# Reshaping an antibody interface with PqqD

The target is the pyrroloquinoline quinone biosynthesis peptide chaperone PqqD, from Pseudomonadota.

Target sequence: MKDKTRSRRRTVRLAAGHHLQRDPAGSGHLLISPTGSVQLNESAAAILALCDGTQTREEIVARIVRAKDDRLADDVRAFLDAARRRGWIVEG

Starting antibody Fv, numbered sequentially along each chain: VH: QVQLVESGAEVKKPGSSVKVSCKASGGNFNKYPISWVRQAPGRGLEWMGRFYPLFDFANYAQNFPGRVTITADKSTSTVYMELRSLTSDDTAVYYCARGPSRSGMYVWGQGTMVTVSS VL: AIRMTQSPSTLSASVGDRVTITCRASQTIGNRLAWYQQKPGKAPKLLIYDASNLASGVPSRFSGSGSGTEFTLTISSLQPDDFATYYCQQSYSVSDITFGQGTRLEIK

The predicted pose of the binder on its target:
Amino acid sequence: MKDKTRSRRRTVRLAAGHHLQRDPAGSGHLLISPTGSVQLNESAAAILALCDGTQTREEIVARIVRAKDDRLADDVRAFLDAARRRGWIVEG
Amino acid sequence: QVQLVESGAEVKKPGSSVKVSCKASGGNFNKYPISWVRQAPGRGLEWMGRFYPLFDFANYAQNFPGRVTITADKSTSTVYMELRSLTSDDTAVYYCARGPSRSGMYVWGQGTMVTVSS
Amino acid sequence: AIRMTQSPSTLSASVGDRVTITCRASQTIGNRLAWYQQKPGKAPKLLIYDASNLASGVPSRFSGSGSGTEFTLTISSLQPDDFATYYCQQSYSVSDITFGQGTRLEIK
């Protein structure tokens, strides 16, 4: 059994009062928050949809990056950094 | 091949705003993010923020709290930087620059001089 | 923020000299360091990326080395075209890019 006590697993979730809203038949993507809504493109919405409390930051990066495209991985990391600074997501 | 062409020089009064444009040509607009970097006369380089075309999203340097907005128009391959609440300390040349997030900025615009004076 | 410190601030040298400029990071940045050359009135030009990789079209007399917190840019035989200001830049923090304060290389 692996010893996990040295480094706590930190998962990512949307902050309280935040949820994604989309029309399954349309192309609109919104992040709804207590202070209003933010328009998202499809790629940004896909990242936030993975922020469900079950995945770490690096697991989310890996899920978005299908192949060995390191450029995309860094762009996803930068997006997650900005989302945290804006209070859209938290790491536990 | 990839080129960045910026809008012309501006003279502004304190308290106003400036919006500088950066048109990208000769490549895939979505491939690399575009940063804004400024340089006050006789001073060094200061990163202001970066636009990520893939996510239609911008990151901002923490030393410009609430004053900078970076946007883009994908149909014209143009990125914009707006700096609000100008003071004389904002007098600088403003560059756009493009490159991978982790490896240097390999293409630079020619720079836009913004002079803020009363 | 990761602070980047260059030394020296000003360097005087003659054509043909070997020159070395250093850059220190306030924390480890792996190999995520770039070097730029800037001449008066011009935009910066990328010389070195990822600490040691020569950018396209840059003469082989330029080289970069280092990792972690200590980095150097070396010009093996200084040419007249090389009198300029040089900046290092870290990209270890992809969301908070910082530059060194610059090193001005002057003709002696």

All structures and outcomes here come from computation, and none has been measured in an experiment.

## The heavy CDR2 loop and its neighbours

Heavy D56Y+F57Y+R102Y: keep or toss?

Result: Toss; predicted binding worsens. In the starting design, heavy Phe57 lies against target Phe79, Ala82, Arg86 and Trp88, heavy Asp56 touches target Asn41, and heavy Arg102 forms a salt bridge with target Asp74. The variant cannot be placed reliably, so a cost from the missing charge pair or the added hydroxyl at 57 is only an inference.

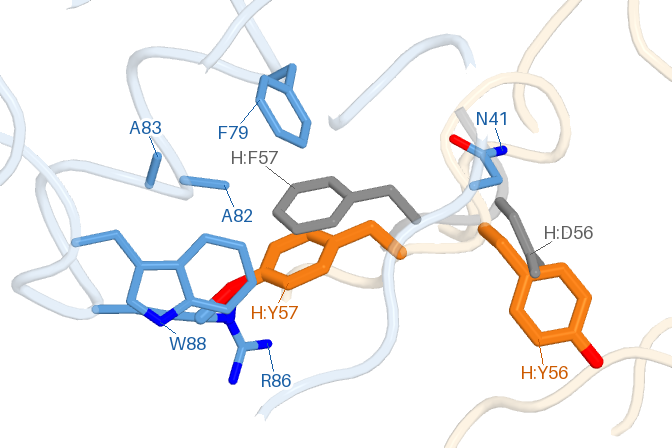
Heavy F57Y and D56Y near target Asn41, Phe79 and Trp88, with old side chains gray, new ones orange and target residues blue. Dashes in these pictures mark polar contacts in a single prediction; the description keeps to bonds found in a majority of the models.

Would ordering heavy F57I+A58L with light S95Y be expected to give us a better binder?

Result: No, a worse one is predicted, with no dependable pose. Heavy Ala58 starts with a backbone hydrogen bond to target Arg86, and light Ser95 with a hydrogen bond to target Asp81. Enlarging both may crowd the interface, while isoleucine lacks the flat face of heavy Phe57.

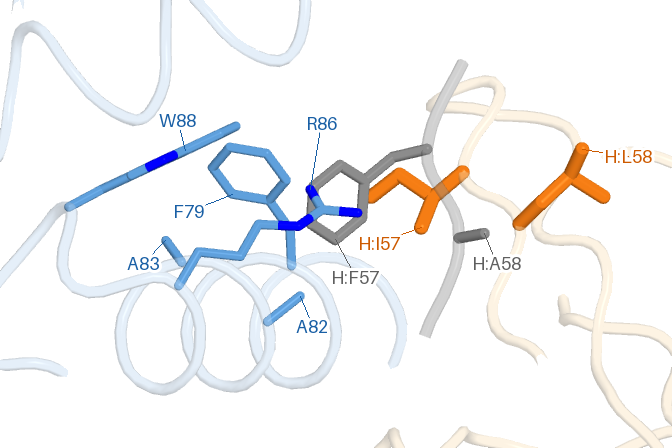
Heavy F57I and A58L beside target Phe79, Ala82, Arg86 and Trp88.

Might heavy F55Y+S101R be expected to bind more poorly?

Result: No; predicted binding is similar, and the incumbent, our best design so far, stays. Heavy Tyr55 keeps phenylalanine's contacts with target Ser43, Ile47 and Asp75 but loses Asn41, Val76 and Phe79. Heavy Arg101 gives up serine's hydrogen bond to target Asp75, and light Arg32 replaces heavy Arg102 as the partner of target Asp74. The retained ring and substitute salt bridge may explain the tie.

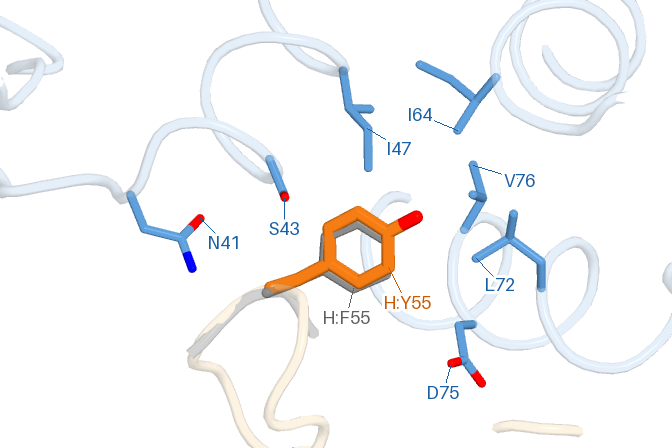
Heavy F55Y among target Ser43, Ile47, Asp75 and Val76.

Does heavy P33D+N59F with light S95G improve predicted binding, or is it a liability?

Result: It is a predicted liability. The pose is uncertain, but the step removes two hydrogen-bonding residues: heavy Asn59, which reaches the backbone of target Ala78, and light Ser95. Heavy Asp33 may also repel target Asp75, which the proline just grazes.

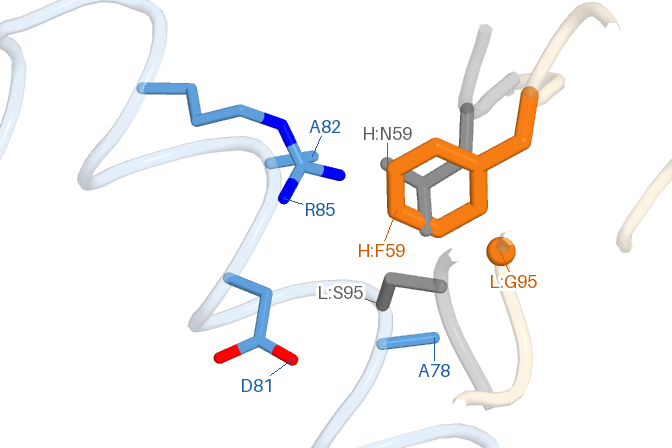
Heavy N59F and light S95G near target Ala78, Asp81 and Ala82.

True or false: heavy P53L+F55D weakens predicted binding.

Result: True, it is modelled as weaker. Heavy Pro53 hardly meets the target, whereas heavy Phe55 nestles against target Ile47, Val76 and Phe79, beside Asp75. No reliable pose emerges, but a carboxylate seems ill suited to a greasy patch with an acidic edge.

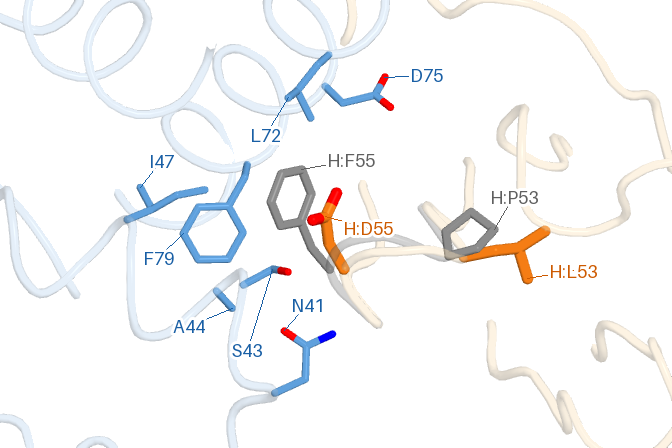
Heavy F55D and P53L overlaid on the earlier pose, near target Asn41, Ile47, Asp75 and Phe79.

Would heavy F55R+F57Q count as affinity maturation in the model?

Result: No, predicted affinity erodes. Both rings that touch target Phe79 give way to flexible polar side chains. Lost hydrophobic packing is a plausible cause, although the new contacts cannot be established.

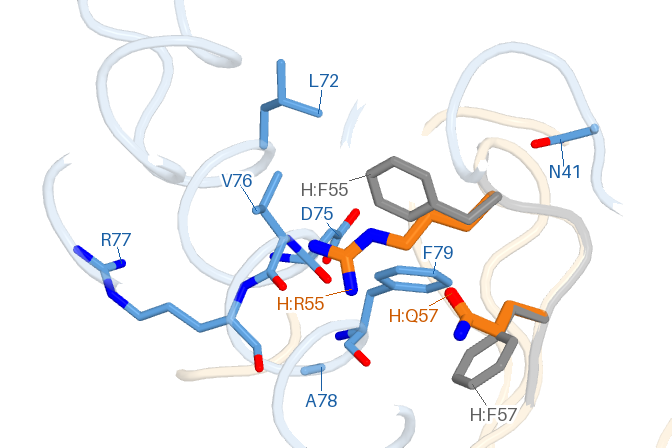
Heavy F55R and F57Q overlaid on the earlier pose, near target Asp75, Val76 and Phe79.

Heavy F55D+R102M: keep or toss?

Result: Toss; computed binding worsens. Aspartate again replaces the heavy Phe55 ring, and neutral methionine cannot form a salt bridge with target Asp74. Either could hurt, and the variant has no trustworthy pose to inspect.

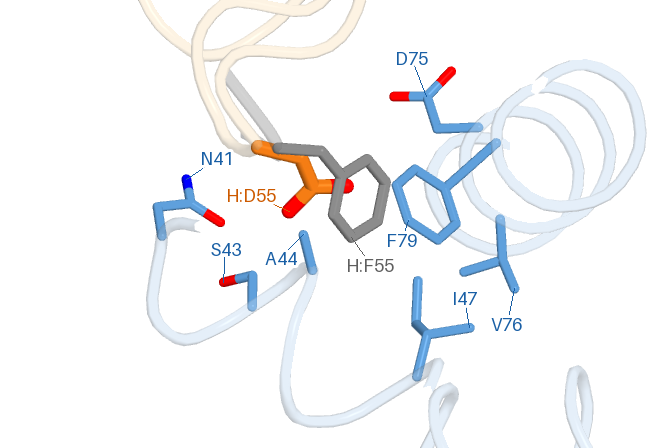
Heavy F55D overlaid on the earlier pose, among target Ile47, Asp75, Val76 and Phe79.

## Along the target helix bearing Asp74, Asp75 and Asp81

Would ordering heavy L54H with light V94T be expected to give us a better binder?

Result: Yes, a better one is predicted, and it becomes the incumbent. Heavy His54 keeps the backbone hydrogen bond to target Asn41 and adds contact with Leu72. Light Thr94, shaped like valine, still touches target Ala78 and takes over from light Ser95 in hydrogen bonding to target Asp81. Either substitution may supply the gain, which comes despite heavy Phe55 losing touch with target Phe79.

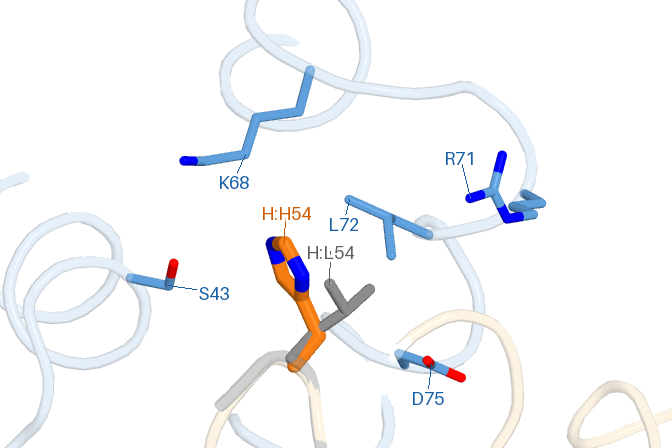
Heavy L54H near target Ser43, Leu72 and Asp75.

Might heavy P33R+R102Q with light S93R be expected to bind more poorly?

Result: No; it is predicted to bind far better, and all three substitutions carry forward. Unlike proline, heavy Arg33 forms a salt bridge with target Asp75 and a hydrogen bond to the backbone of target Arg71. Heavy Gln102 surrenders the bridge to target Asp74, but light Arg32 picks it up. Light Arg93 comes near the like-charged target Arg57, hardly an obvious benefit. Pairing both aspartates plausibly drives the gain, though no substitution is isolated.

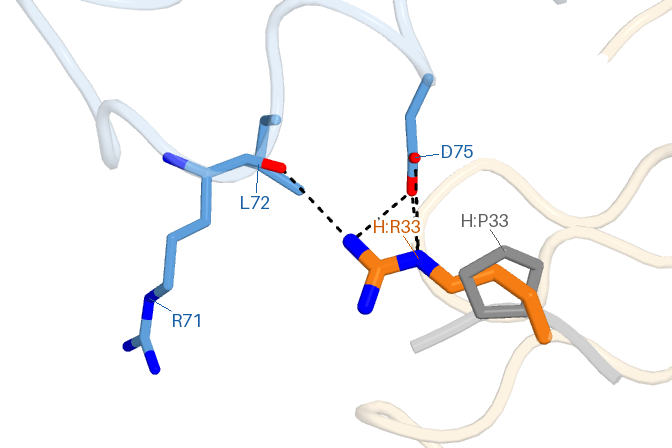
Heavy P33R beside target Arg71, Leu72 and Asp75.

Does heavy Y52F+P53V+F55V improve predicted binding, or is it a liability?

Result: It is a large predicted liability. Heavy positions 52 and 53 keep their contacts, but heavy Val55 touches only target Phe79, where the incumbent's ring spans Ser43, Ile47, Leu72, Asp75 and Val76. Valine probably underfills this patch. The light Arg32 salt bridge also disappears.

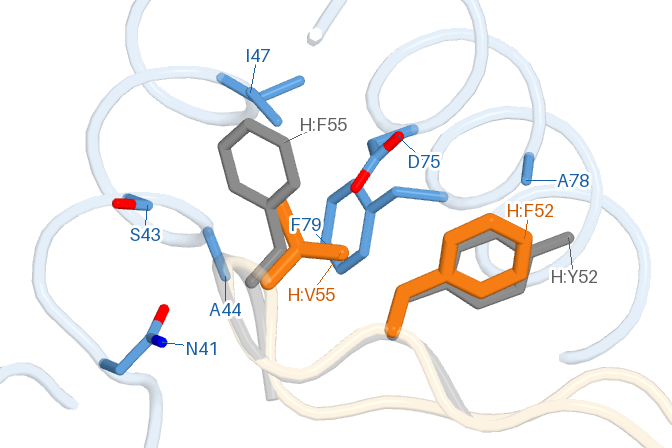
Heavy F55V and Y52F near target Ile47, Asp75, Ala78 and Phe79.

True or false: heavy R33N with light S95G weakens predicted binding.

Result: False; the prediction barely shifts, and the incumbent stays. Heavy Asn33 trades the salt bridge with target Asp75 for a hydrogen bond, and heavy Ser101 adds another, so neutral donors can apparently serve this aspartate too. Light Gly95 loses target Ala78 and Asp81, while light Thr94 regains the former.

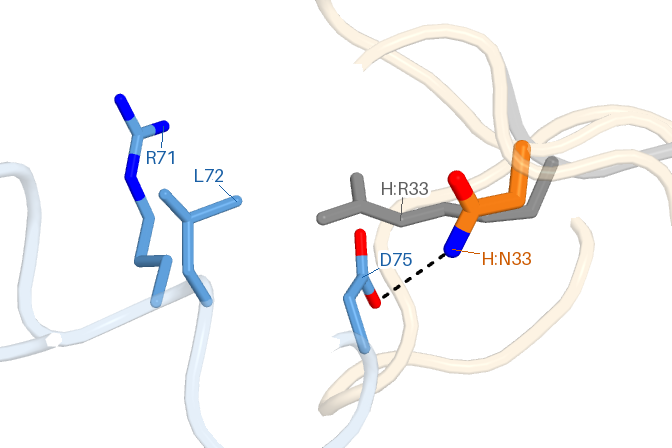
Heavy R33N beside target Arg71, Leu72 and Asp75.

## The hydrophobic patch and its rim

Would heavy F55L+N59W count as affinity maturation in the model?

Result: No, predicted affinity erodes sharply, and the pose becomes uncertain. Leucine is hydrophobic but may not cover what heavy Phe55 does. Tryptophan may be too bulky where heavy Asn59 now rests against target Ala82.

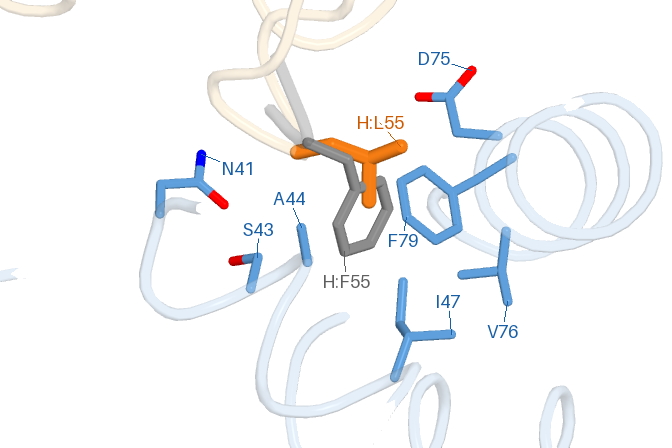
Heavy F55L among target Ser43, Ile47, Val76 and Phe79.

Heavy D56E with light R32S: keep or toss?

Result: Toss; modelled binding worsens. The longer heavy Glu56 makes fuller contact with target Asn41, but light Ser32 loses arginine's salt bridge with target Asp74. With glutamine at heavy 102, that acid is left without a charged partner, which is the likelier cause.

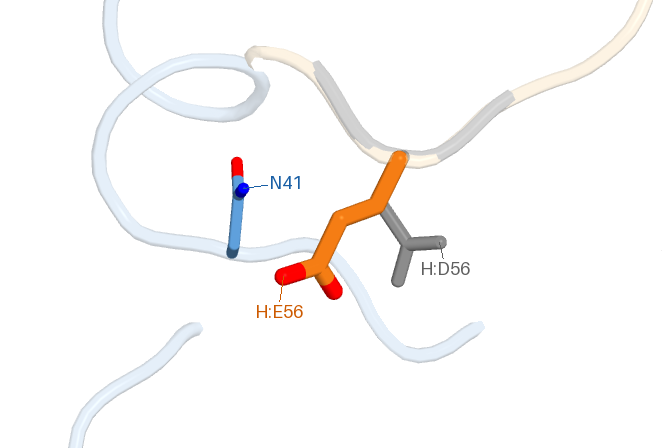
Heavy D56E beside target Asn41.

Would ordering heavy F55T+F57W be expected to give us a better binder?

Result: No, a far worse one is predicted. Heavy Trp57 keeps target Phe79 and reaches Val38, Arg86 and Trp88, but leaves Ala78 and Ala82. Heavy Thr55 touches only target Ala44 and Phe79. The new contacts apparently cannot repay the vacated patch, or the loss of the heavy Ala58 hydrogen bond and light Arg32 salt bridge.

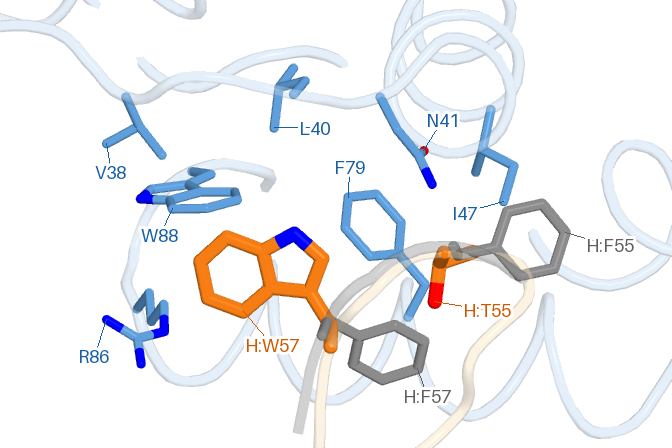
Heavy F55T and F57W near target Val38, Phe79, Arg86 and Trp88.

## The loops around target Arg71 to Ala78

Might heavy R33N+Y52K be expected to bind more poorly?

Result: Yes, much poorer binding is expected. Heavy Asn33 again hydrogen bonds to target Asp75, and since it is tolerated alongside light S95G, suspicion falls on heavy Lys52. Lysine touches target Asp75 and Ala78 just as tyrosine does, so its own contacts do not explain the drop. The ring may help seat the loops, as heavy Ala58 and light Arg32 lose their bonds to the target.

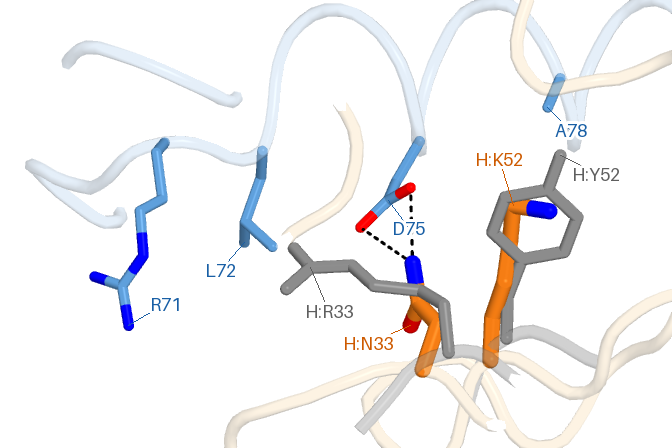
Heavy Y52K and R33N near target Arg71, Asp75 and Ala78.

Does heavy D56N+S101G with light T94P improve predicted binding, or is it a liability?

Result: It is a serious predicted liability. Heavy position 56 stays marginal, and heavy Gly101 loses serine's hydrogen bond to the backbone of target Arg71. Light Pro94 touches target Arg77 and Ala78 instead of Asp74, while light Ser95 loses its hydrogen bond to target Asp81. Proline may be distorting light CDR3, though its effect is not isolated.

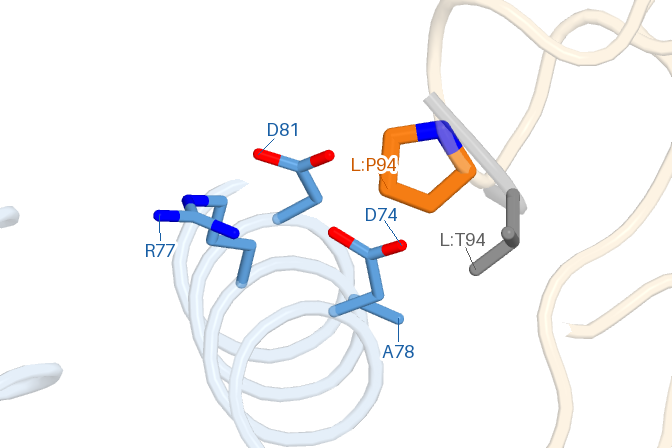
Light T94P near target Asp74, Arg77, Ala78 and Asp81.

True or false: heavy R33N+Y52K+F55M weakens predicted binding.

Result: True, it is modelled as far weaker, with no credible pose. The step removes the salt-bridging arginine and two rings that meet target Asp75. Heavy R33N+Y52K already fares badly, so methionine's share is unknown.

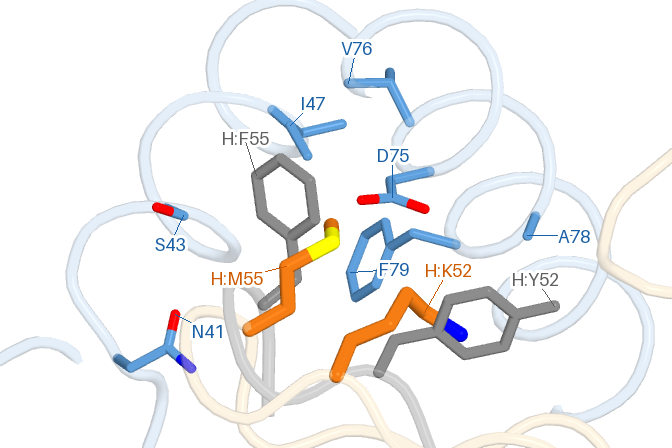
Heavy F55M and Y52K near target Ile47, Asp75, Val76 and Ala78.

Would heavy S101G+Q102R count as affinity maturation in the model?

Result: Yes, predicted affinity matures, and both substitutions are kept. Where glutamine only brushes target Asp74, heavy Arg102 joins light Arg32 in bridging it and lies against target Asp70 and Arg71, despite nearby Arg77. Heavy Arg50 also gains a salt bridge with target Asp75. Heavy Gly101 gives up serine's hydrogen bond, but its flexibility may help position the neighbouring arginine.

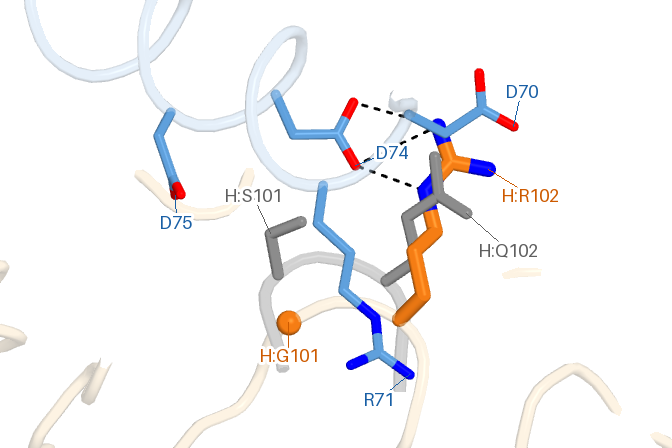
Heavy Q102R and S101G near target Asp70, Arg71, Asp74 and Asp75.

## The whole interface

This incumbent is the best design overall, predicted to bind far better than the start and with a confidently modelled interface. It carries heavy P33R+L54H+S101G and light S93R+V94T, with heavy Arg102 restored.

Final sequence: VH: QVQLVESGAEVKKPGSSVKVSCKASGGNFNKYRISWVRQAPGRGLEWMGRFYPHFDFANYAQNFPGRVTITADKSTSTVYMELRSLTSDDTAVYYCARGPGRSGMYVWGQGTMVTVSS VL: AIRMTQSPSTLSASVGDRVTITCRASQTIGNRLAWYQQKPGKAPKLLIYDASNLASGVPSRFSGSGSGTEFTLTISSLQPDDFATYYCQQSYRTSDITFGQGTRLEIK

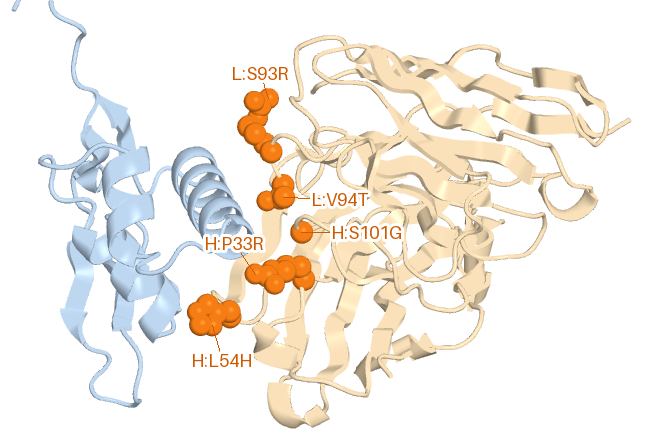
The final complex, with the target pale blue, the binder pale orange and side chains that differ from the start as orange spheres.

What does PqqD want from a binder? Every step combines substitutions, so preferences at single positions are inferences.

The predictions favor an aromatic core in heavy CDR2: Tyr52 against target Asp75, Phe55 over target Ile47, Leu72 and Val76, and Phe57 against target Ala78, Phe79 and Ala82. At heavy 55, tyrosine is the only replacement tried that appears in a design holding level.

Around that core, they favor partners for the target's acids: heavy Arg33 and Arg50 for Asp75, and heavy Arg102 and light Arg32 for Asp74. Asparagine also seems workable at heavy 33. At the rim, heavy His54, Asn59 and the Ala58 backbone supply hydrogen bonds, as does light Ser95, which appears more dispensable.

They disfavor small, aliphatic or charged side chains at heavy 55, lysine at heavy 52, replacing heavy Phe57, bulky rings at heavy 59, proline at light 94, and leaving target Asp74 without a positive partner.